The target is a HicB family antitoxin from a toxin-antitoxin system, and the binder is a nanobody.

Target sequence: MTTAKKAERTLQQVKMPDDLHRAIKMKAVQDDVLMQEVFDEAMKKLIADRKTKKIQYLASPREGKSRSFWLRDSILTEVQSAAEQDDVPVNRVEYTALVRFFE

Starting nanobody: EVQLVESGGGLVQPGGSLTLSCAASGFTVSDNAMAWYRQAPGKKRELVAGITDEGNTLYADSVKGRFTISRDNAKNSVYLQMNSLRAEDTAVYYCAAYIPDDDETSYIVYWGQGTLVTVSS

The site spans target strands carrying Arg9, Leu11, Gln13 and Lys65 through Trp70, along with helices carrying His21, Lys25 and Met35. Numbering is sequential along each chain and follows no antibody scheme. All structures and outcomes here are computed, and none has been confirmed by experiment.

## Design 1: Position 58

Problem: The binder's Leu58, in CDR2, rests against target Ala7, Arg9 and Trp70. What does alanine in place of Leu58 do?

Solution: It is predicted to boost binding and becomes the running best. Alanine still touches Arg9 and Trp70, binder Leu47 now meets Trp70, and binder Thr57 gains a backbone hydrogen bond to target Gln36, though binder Asp53 loses its bond to target Ser68. A smaller side chain may let neighbors settle closer.

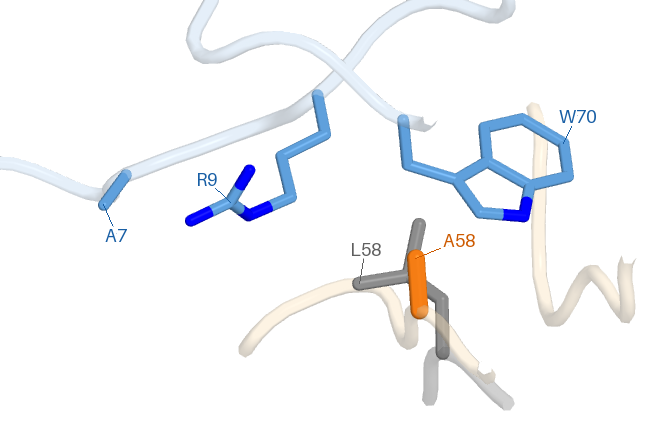
Alanine (orange) in place of Leu58 (gray), with target Ala7, Arg9 and Trp70 (blue). Here and below, any dashes link polar atoms that lie close in one sampled model; the text follows the consensus of the predictions, so the two can differ.

## Design 2: Positions 105 and 107

Problem: In CDR3, Thr105 grazes target Asn91 and Tyr107 leans on target Gln13. What follows from valine in place of Thr105 and leucine in place of Tyr107?

Solution: The pair is predicted to diminish binding sharply, leaving no reliable pose. Both edits remove hydroxyls near polar partners, but neither can be blamed individually.

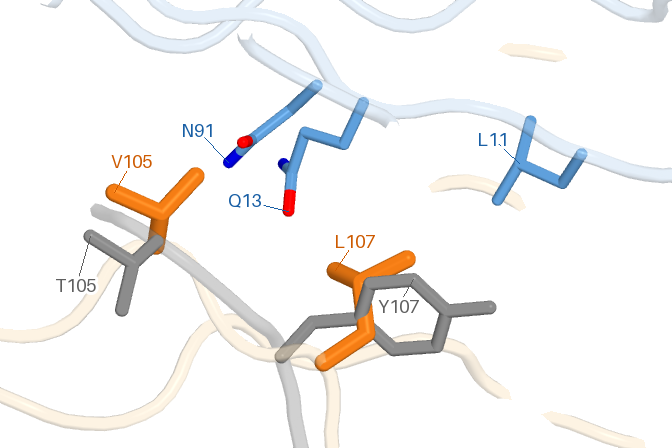
Valine in place of Thr105 and leucine in place of Tyr107, near target Gln13 and Asn91.

## Design 3: Position 107

Problem: Would tryptophan in place of Tyr107 make more of the contact with target Gln13?

Solution: Predicted binding is greatly diminished, and the model cannot place the nanobody with confidence. The double ring may be too bulky.

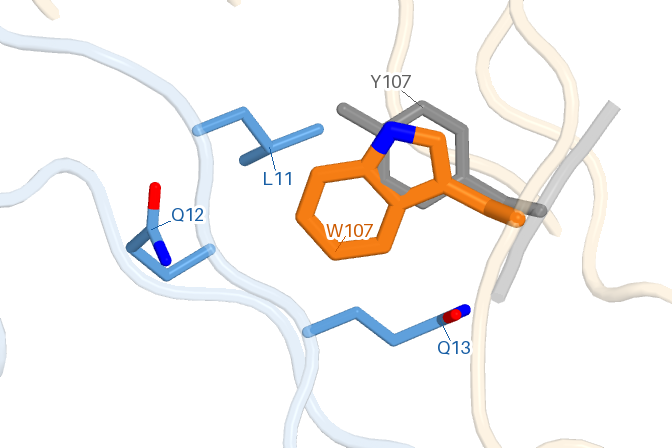
Tryptophan in place of Tyr107, beside target Leu11, Gln12 and Gln13.

## Design 4: Positions 50 and 98

Problem: CDR2's Gly50 brushes target Trp70, while CDR3's Tyr98 lies against target Leu11. What about valine in place of Gly50 and methionine in place of Tyr98?

Solution: Together they are predicted to diminish binding severely, and no dependable arrangement emerges. Added bulk, a lost ring or both could be responsible.

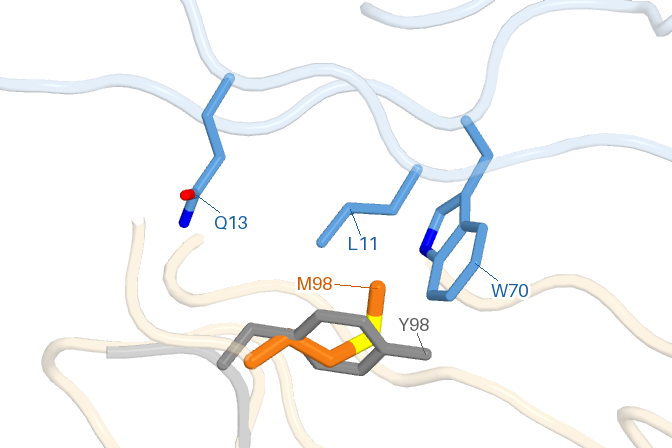
Methionine in place of Tyr98, overlaid on the earlier pose with target Leu11, Gln13 and Trp70.

## Design 5: Position 51

Problem: Ile51 in CDR2 hardly reaches target Trp70. Does proline in place of Ile51 matter?

Solution: Yes, it is predicted to diminish binding greatly, with the pose left uncertain. Proline restricts the backbone and lacks an amide hydrogen, so it may distort CDR2.

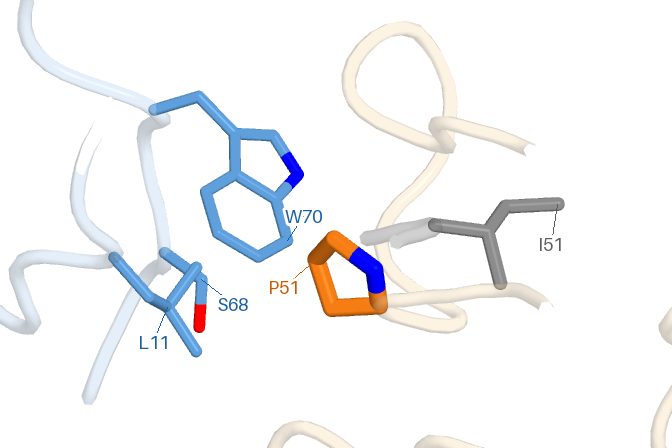
Proline in place of Ile51, with target Leu11, Ser68 and Trp70.

## Design 6: Position 107

Problem: Tyr107 still presses on target Gln13. How does serine in place of Tyr107 fare?

Solution: This edit is predicted to boost binding and joins Ala58 in the running best. Serine hydrogen-bonds to Gln13, suggesting that this amide prefers a small polar partner to a ring.

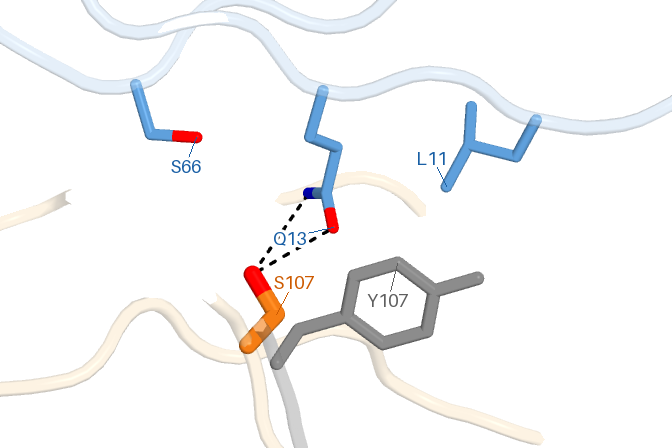
Serine in place of Tyr107, with target Leu11, Gln13 and Ser66.

## Design 7: Position 33

Problem: CDR1's Ala33 sits against target Leu11. What happens with threonine in place of Ala33?

Solution: Modelled binding diminishes steeply, and no trustworthy pose remains. A branched, polar side chain probably fits poorly where a methyl group meets leucine.

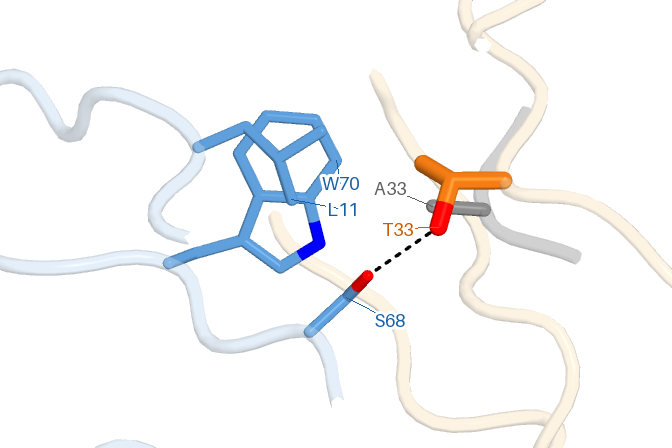
Threonine in place of Ala33, near target Leu11, Ser68 and Trp70.

## Design 8: Position 50

Problem: Gly50 only skims target Trp70. What does valine in place of Gly50 do alone?

Solution: It is predicted to diminish binding drastically, with no convincing pose, perhaps because a side chain has no room here. This edit could account for Design 4, leaving methionine's effect unknown.

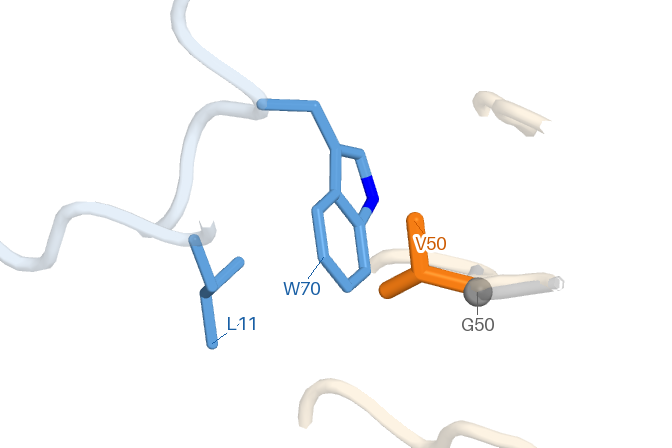
Valine in place of Gly50, overlaid on the earlier pose with target Leu11 and Trp70.

## Design 9: Position 54

Problem: CDR2's Glu54 faces the target's helices, hydrogen-bonding to His21, touching Met35 and forming a salt bridge with Lys25. What comes of glycine in place of Glu54?

Solution: Binding is predicted to diminish greatly, and the nanobody's placement becomes doubtful. Glycine can make none of those side-chain contacts and may also loosen the loop.

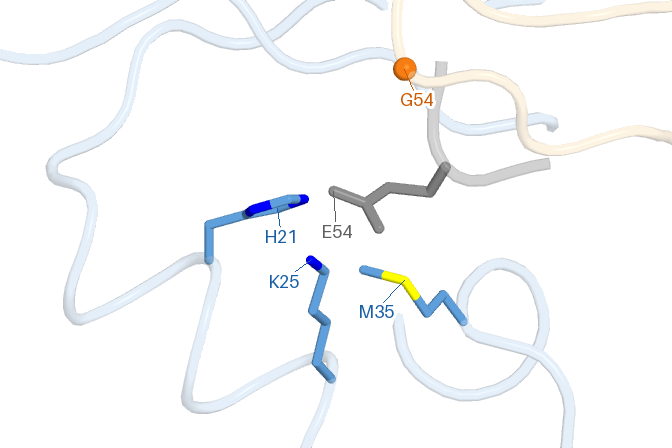
Glycine in place of Glu54, with target His21, Lys25 and Met35.

## Design 10: Positions 54 and 108

Problem: Glu54 engages target His21, Lys25 and Met35, whereas CDR3's Ile108 has no lasting target contact. What about aspartate in place of Glu54 and threonine in place of Ile108?

Solution: The pair is predicted to boost binding, and both edits enter the running best. Asp54 keeps the same partners, binder Asp53 gains a salt bridge with target Arg67, and Thr108 finds no steady partner. The shorter acid may seat the loop better, but the credit cannot be divided.

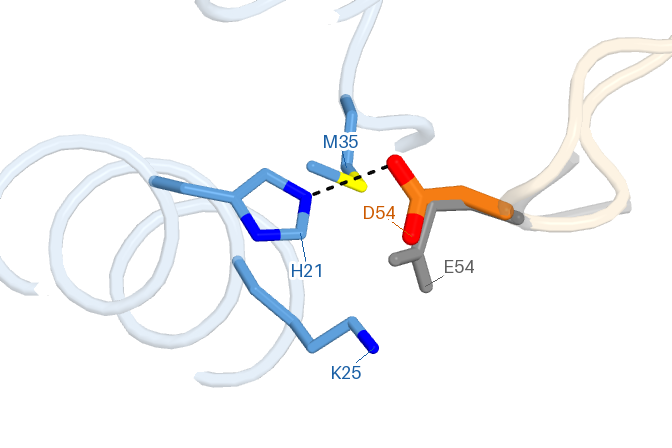
Aspartate in place of Glu54, with target His21, Lys25 and Met35.

## Design 11: Position 58

Problem: Ala58 touches target Arg9 and Trp70. How does isoleucine in place of Ala58 compare?

Solution: Isoleucine is predicted to diminish binding. It keeps both partners, but binder Leu47 leaves Trp70, and binder Asn56 and Thr57 lose backbone hydrogen bonds to target Trp70 and Gln36, respectively. Like leucine, it may hold its neighbors away.

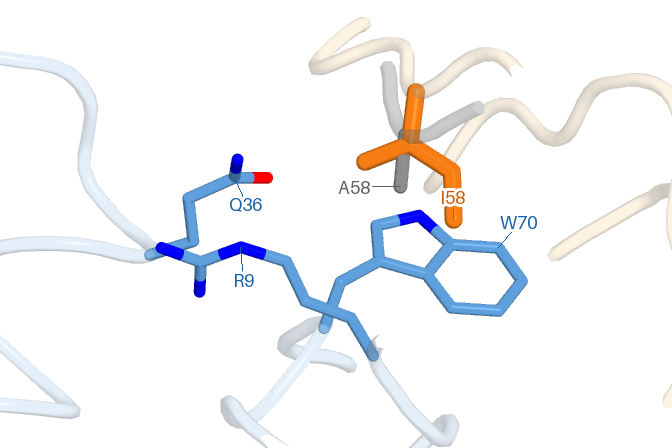
Isoleucine in place of Ala58, near target Arg9, Gln36 and Trp70.

## Design 12: Positions 53 and 104

Problem: CDR2's Asp53 pairs with target Arg67, while CDR3's Glu104 contacts target Lys15, Lys65 and the Ser66 backbone. What follows from arginine in place of Asp53 and threonine in place of Glu104?

Solution: Predicted binding diminishes sharply, with no credible pose. Removing two acids and adding a positive charge likely suits this basic surface poorly, though neither edit is tested alone.

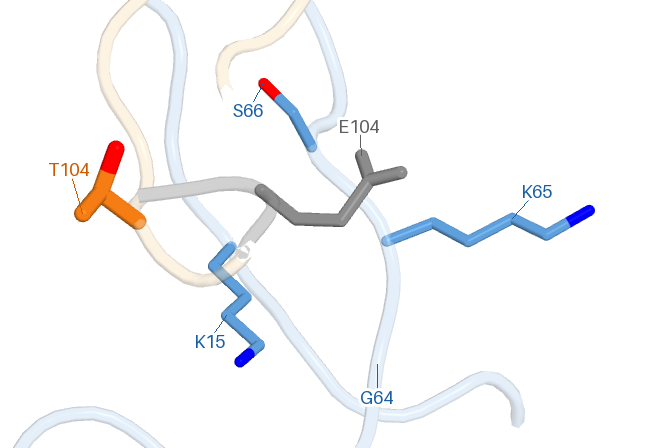
Threonine in place of Glu104, overlaid on the earlier pose with target Lys15, Lys65 and Ser66.

## Design 13: Position 54

Problem: Asp54 bonds with target His21 and Lys25 and touches Met35. What does tyrosine in place of Asp54 bring?

Solution: It is predicted to diminish binding. Tyrosine meets target Met35, Ser68 and Phe69 and hydrogen-bonds to Ser68's backbone, but the His21 bond and the salt bridges to target Lys25 and Arg67 disappear. Extra packing apparently cannot replace charge pairing.

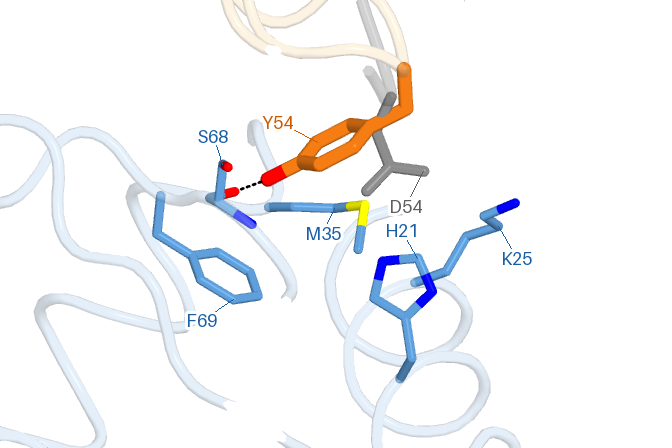
Tyrosine in place of Asp54, among target His21, Lys25, Met35, Ser68 and Phe69.

## Design 14: Position 54

Problem: Can serine in place of Asp54 serve the same target partners, His21, Lys25 and Met35?

Solution: Serine, too, is predicted to diminish binding. It scarcely reaches His21 and Met35, and both salt bridges are again lost. Polarity without charge seems insufficient.

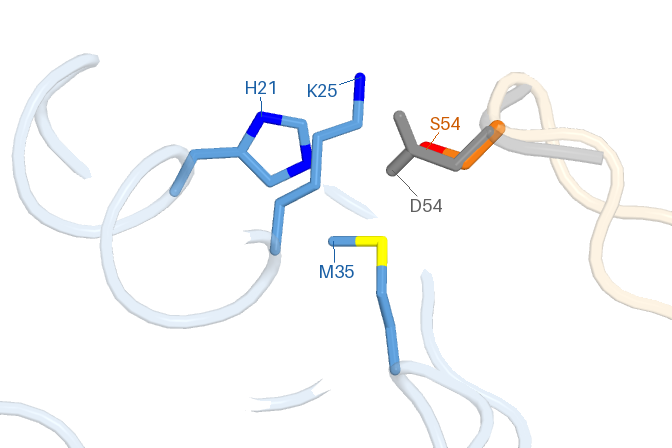
Serine in place of Asp54, with target His21, Lys25 and Met35.

## Design 15: Position 51

Problem: Ile51 makes only glancing contact with target Trp70. What about tyrosine in place of Ile51?

Solution: Expected binding diminishes. Tyrosine likewise just brushes Trp70. Binder Asp53 gains hydrogen bonds to target Ser68, but binder Thr57, Ala58 and Asp61 lose contacts with target Gln36, Arg9 and Glu8, respectively. The ring may shift the loop indirectly.

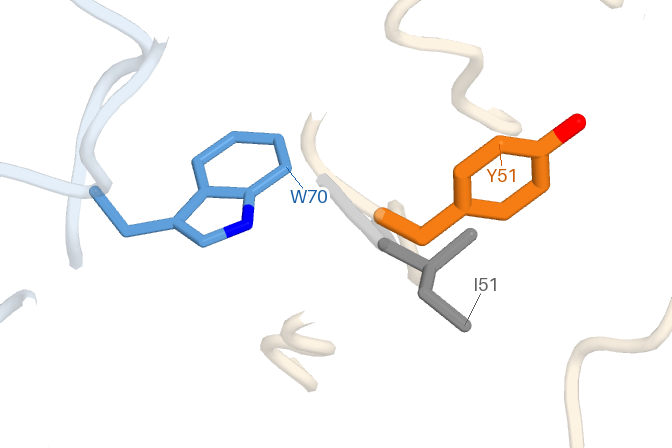
Tyrosine in place of Ile51, near target Trp70.

## Design 16: Positions 98 and 104

Problem: Tyr98 rests on target Leu11, and Glu104 meets target Lys15, Lys65 and Ser66. How do leucine in place of Tyr98 and phenylalanine in place of Glu104 fare?

Solution: They are predicted to diminish binding severely, and the pose is unresolved. Losing an acid beside lysines is one plausible cause, and losing tyrosine's ring is another.

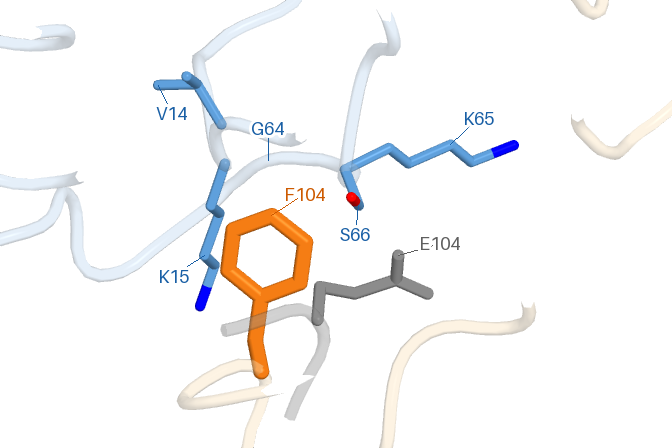
Phenylalanine in place of Glu104, overlaid on the earlier pose with target Lys15, Lys65 and Ser66.

## Design 17: Positions 56 and 98

Problem: CDR2's Asn56 touches target Leu34 and makes a backbone hydrogen bond to target Trp70, while Tyr98 meets target Leu11. What results from serine in place of Asn56 and phenylalanine in place of Tyr98?

Solution: This combination is predicted to diminish binding greatly. Phenylalanine retains the Leu11 contact, but serine merely grazes Trp70, and binder Asp54 loses its salt bridge with target Lys25. The contacts point toward position 56 without isolating it.

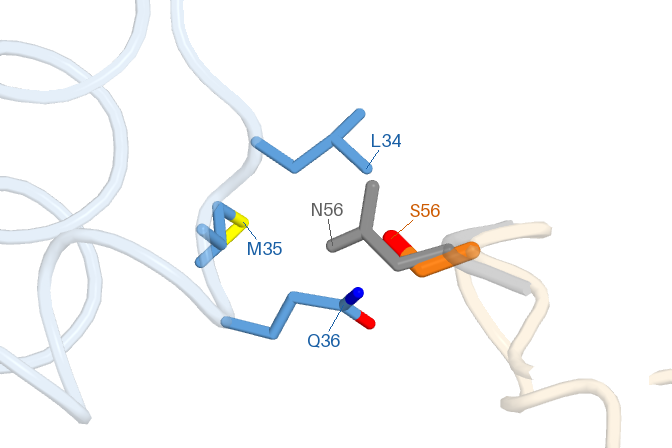
Serine in place of Asn56, beside target Leu34, Met35 and Gln36.

## Design 18: Position 107

Problem: Ser107 hydrogen-bonds to target Gln13. What does glutamate in place of Ser107 do?

Solution: Binding is predicted to diminish. Glutamate lies against Gln13 without the hydrogen bond, perhaps being too long to align with the amide.

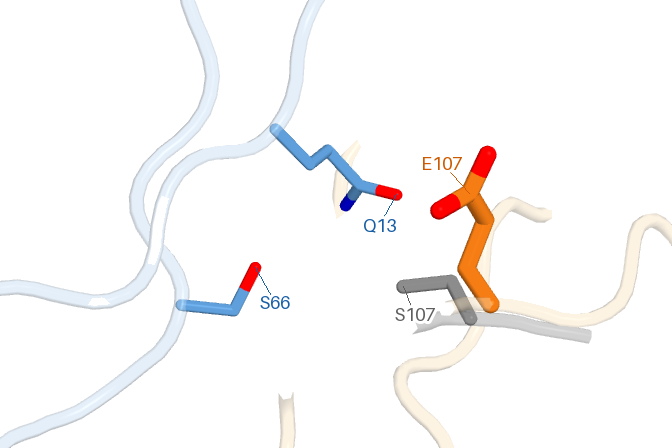
Glutamate in place of Ser107, with target Gln13 and Ser66.

## What the target wants

Design 10 is the overall best, carrying Asp54, Ala58, Ser107 and Thr108. Together its edits are predicted to boost binding greatly over the start, with moderate confidence in the modelled interface.

Final nanobody: EVQLVESGGGLVQPGGSLTLSCAASGFTVSDNAMAWYRQAPGKKRELVAGITDDGNTAYADSVKGRFTISRDNAKNSVYLQMNSLRAEDTAVYYCAAYIPDDDETSSTVYWGQGTLVTVSS

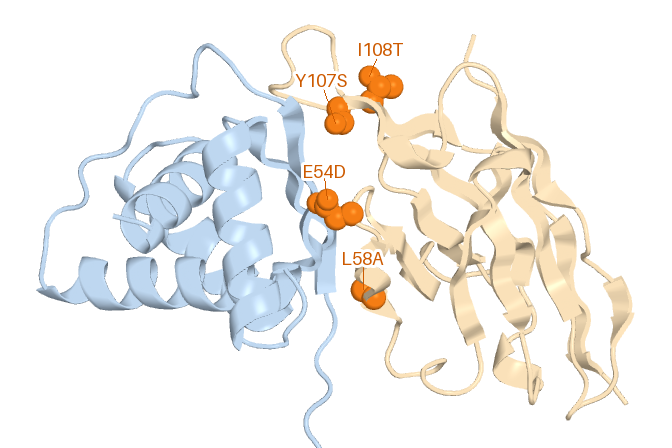
The final complex, with the target pale blue, the binder pale orange and side chains that differ from the start as orange spheres.

The predictions favor an interface built around CDR2. Binder position 54 calls for an acid facing target His21 and Lys25, with binder Asp53 pairing with target Arg67. Small residues suit binder positions 50 and 58 beside target Trp70, and position 33 against target Leu11. In CDR3, a short hydrogen-bonding side chain at 107 suits target Gln13.

The predictions also favor keeping binder Asp53, Asn56, Tyr98, Glu104 and Thr105, although that evidence comes only from paired edits, as does the case for Thr108. They argue against added bulk at 33, 50, 58 or 107, proline or tyrosine at 51, and removing acids that face the target's lysines and arginine.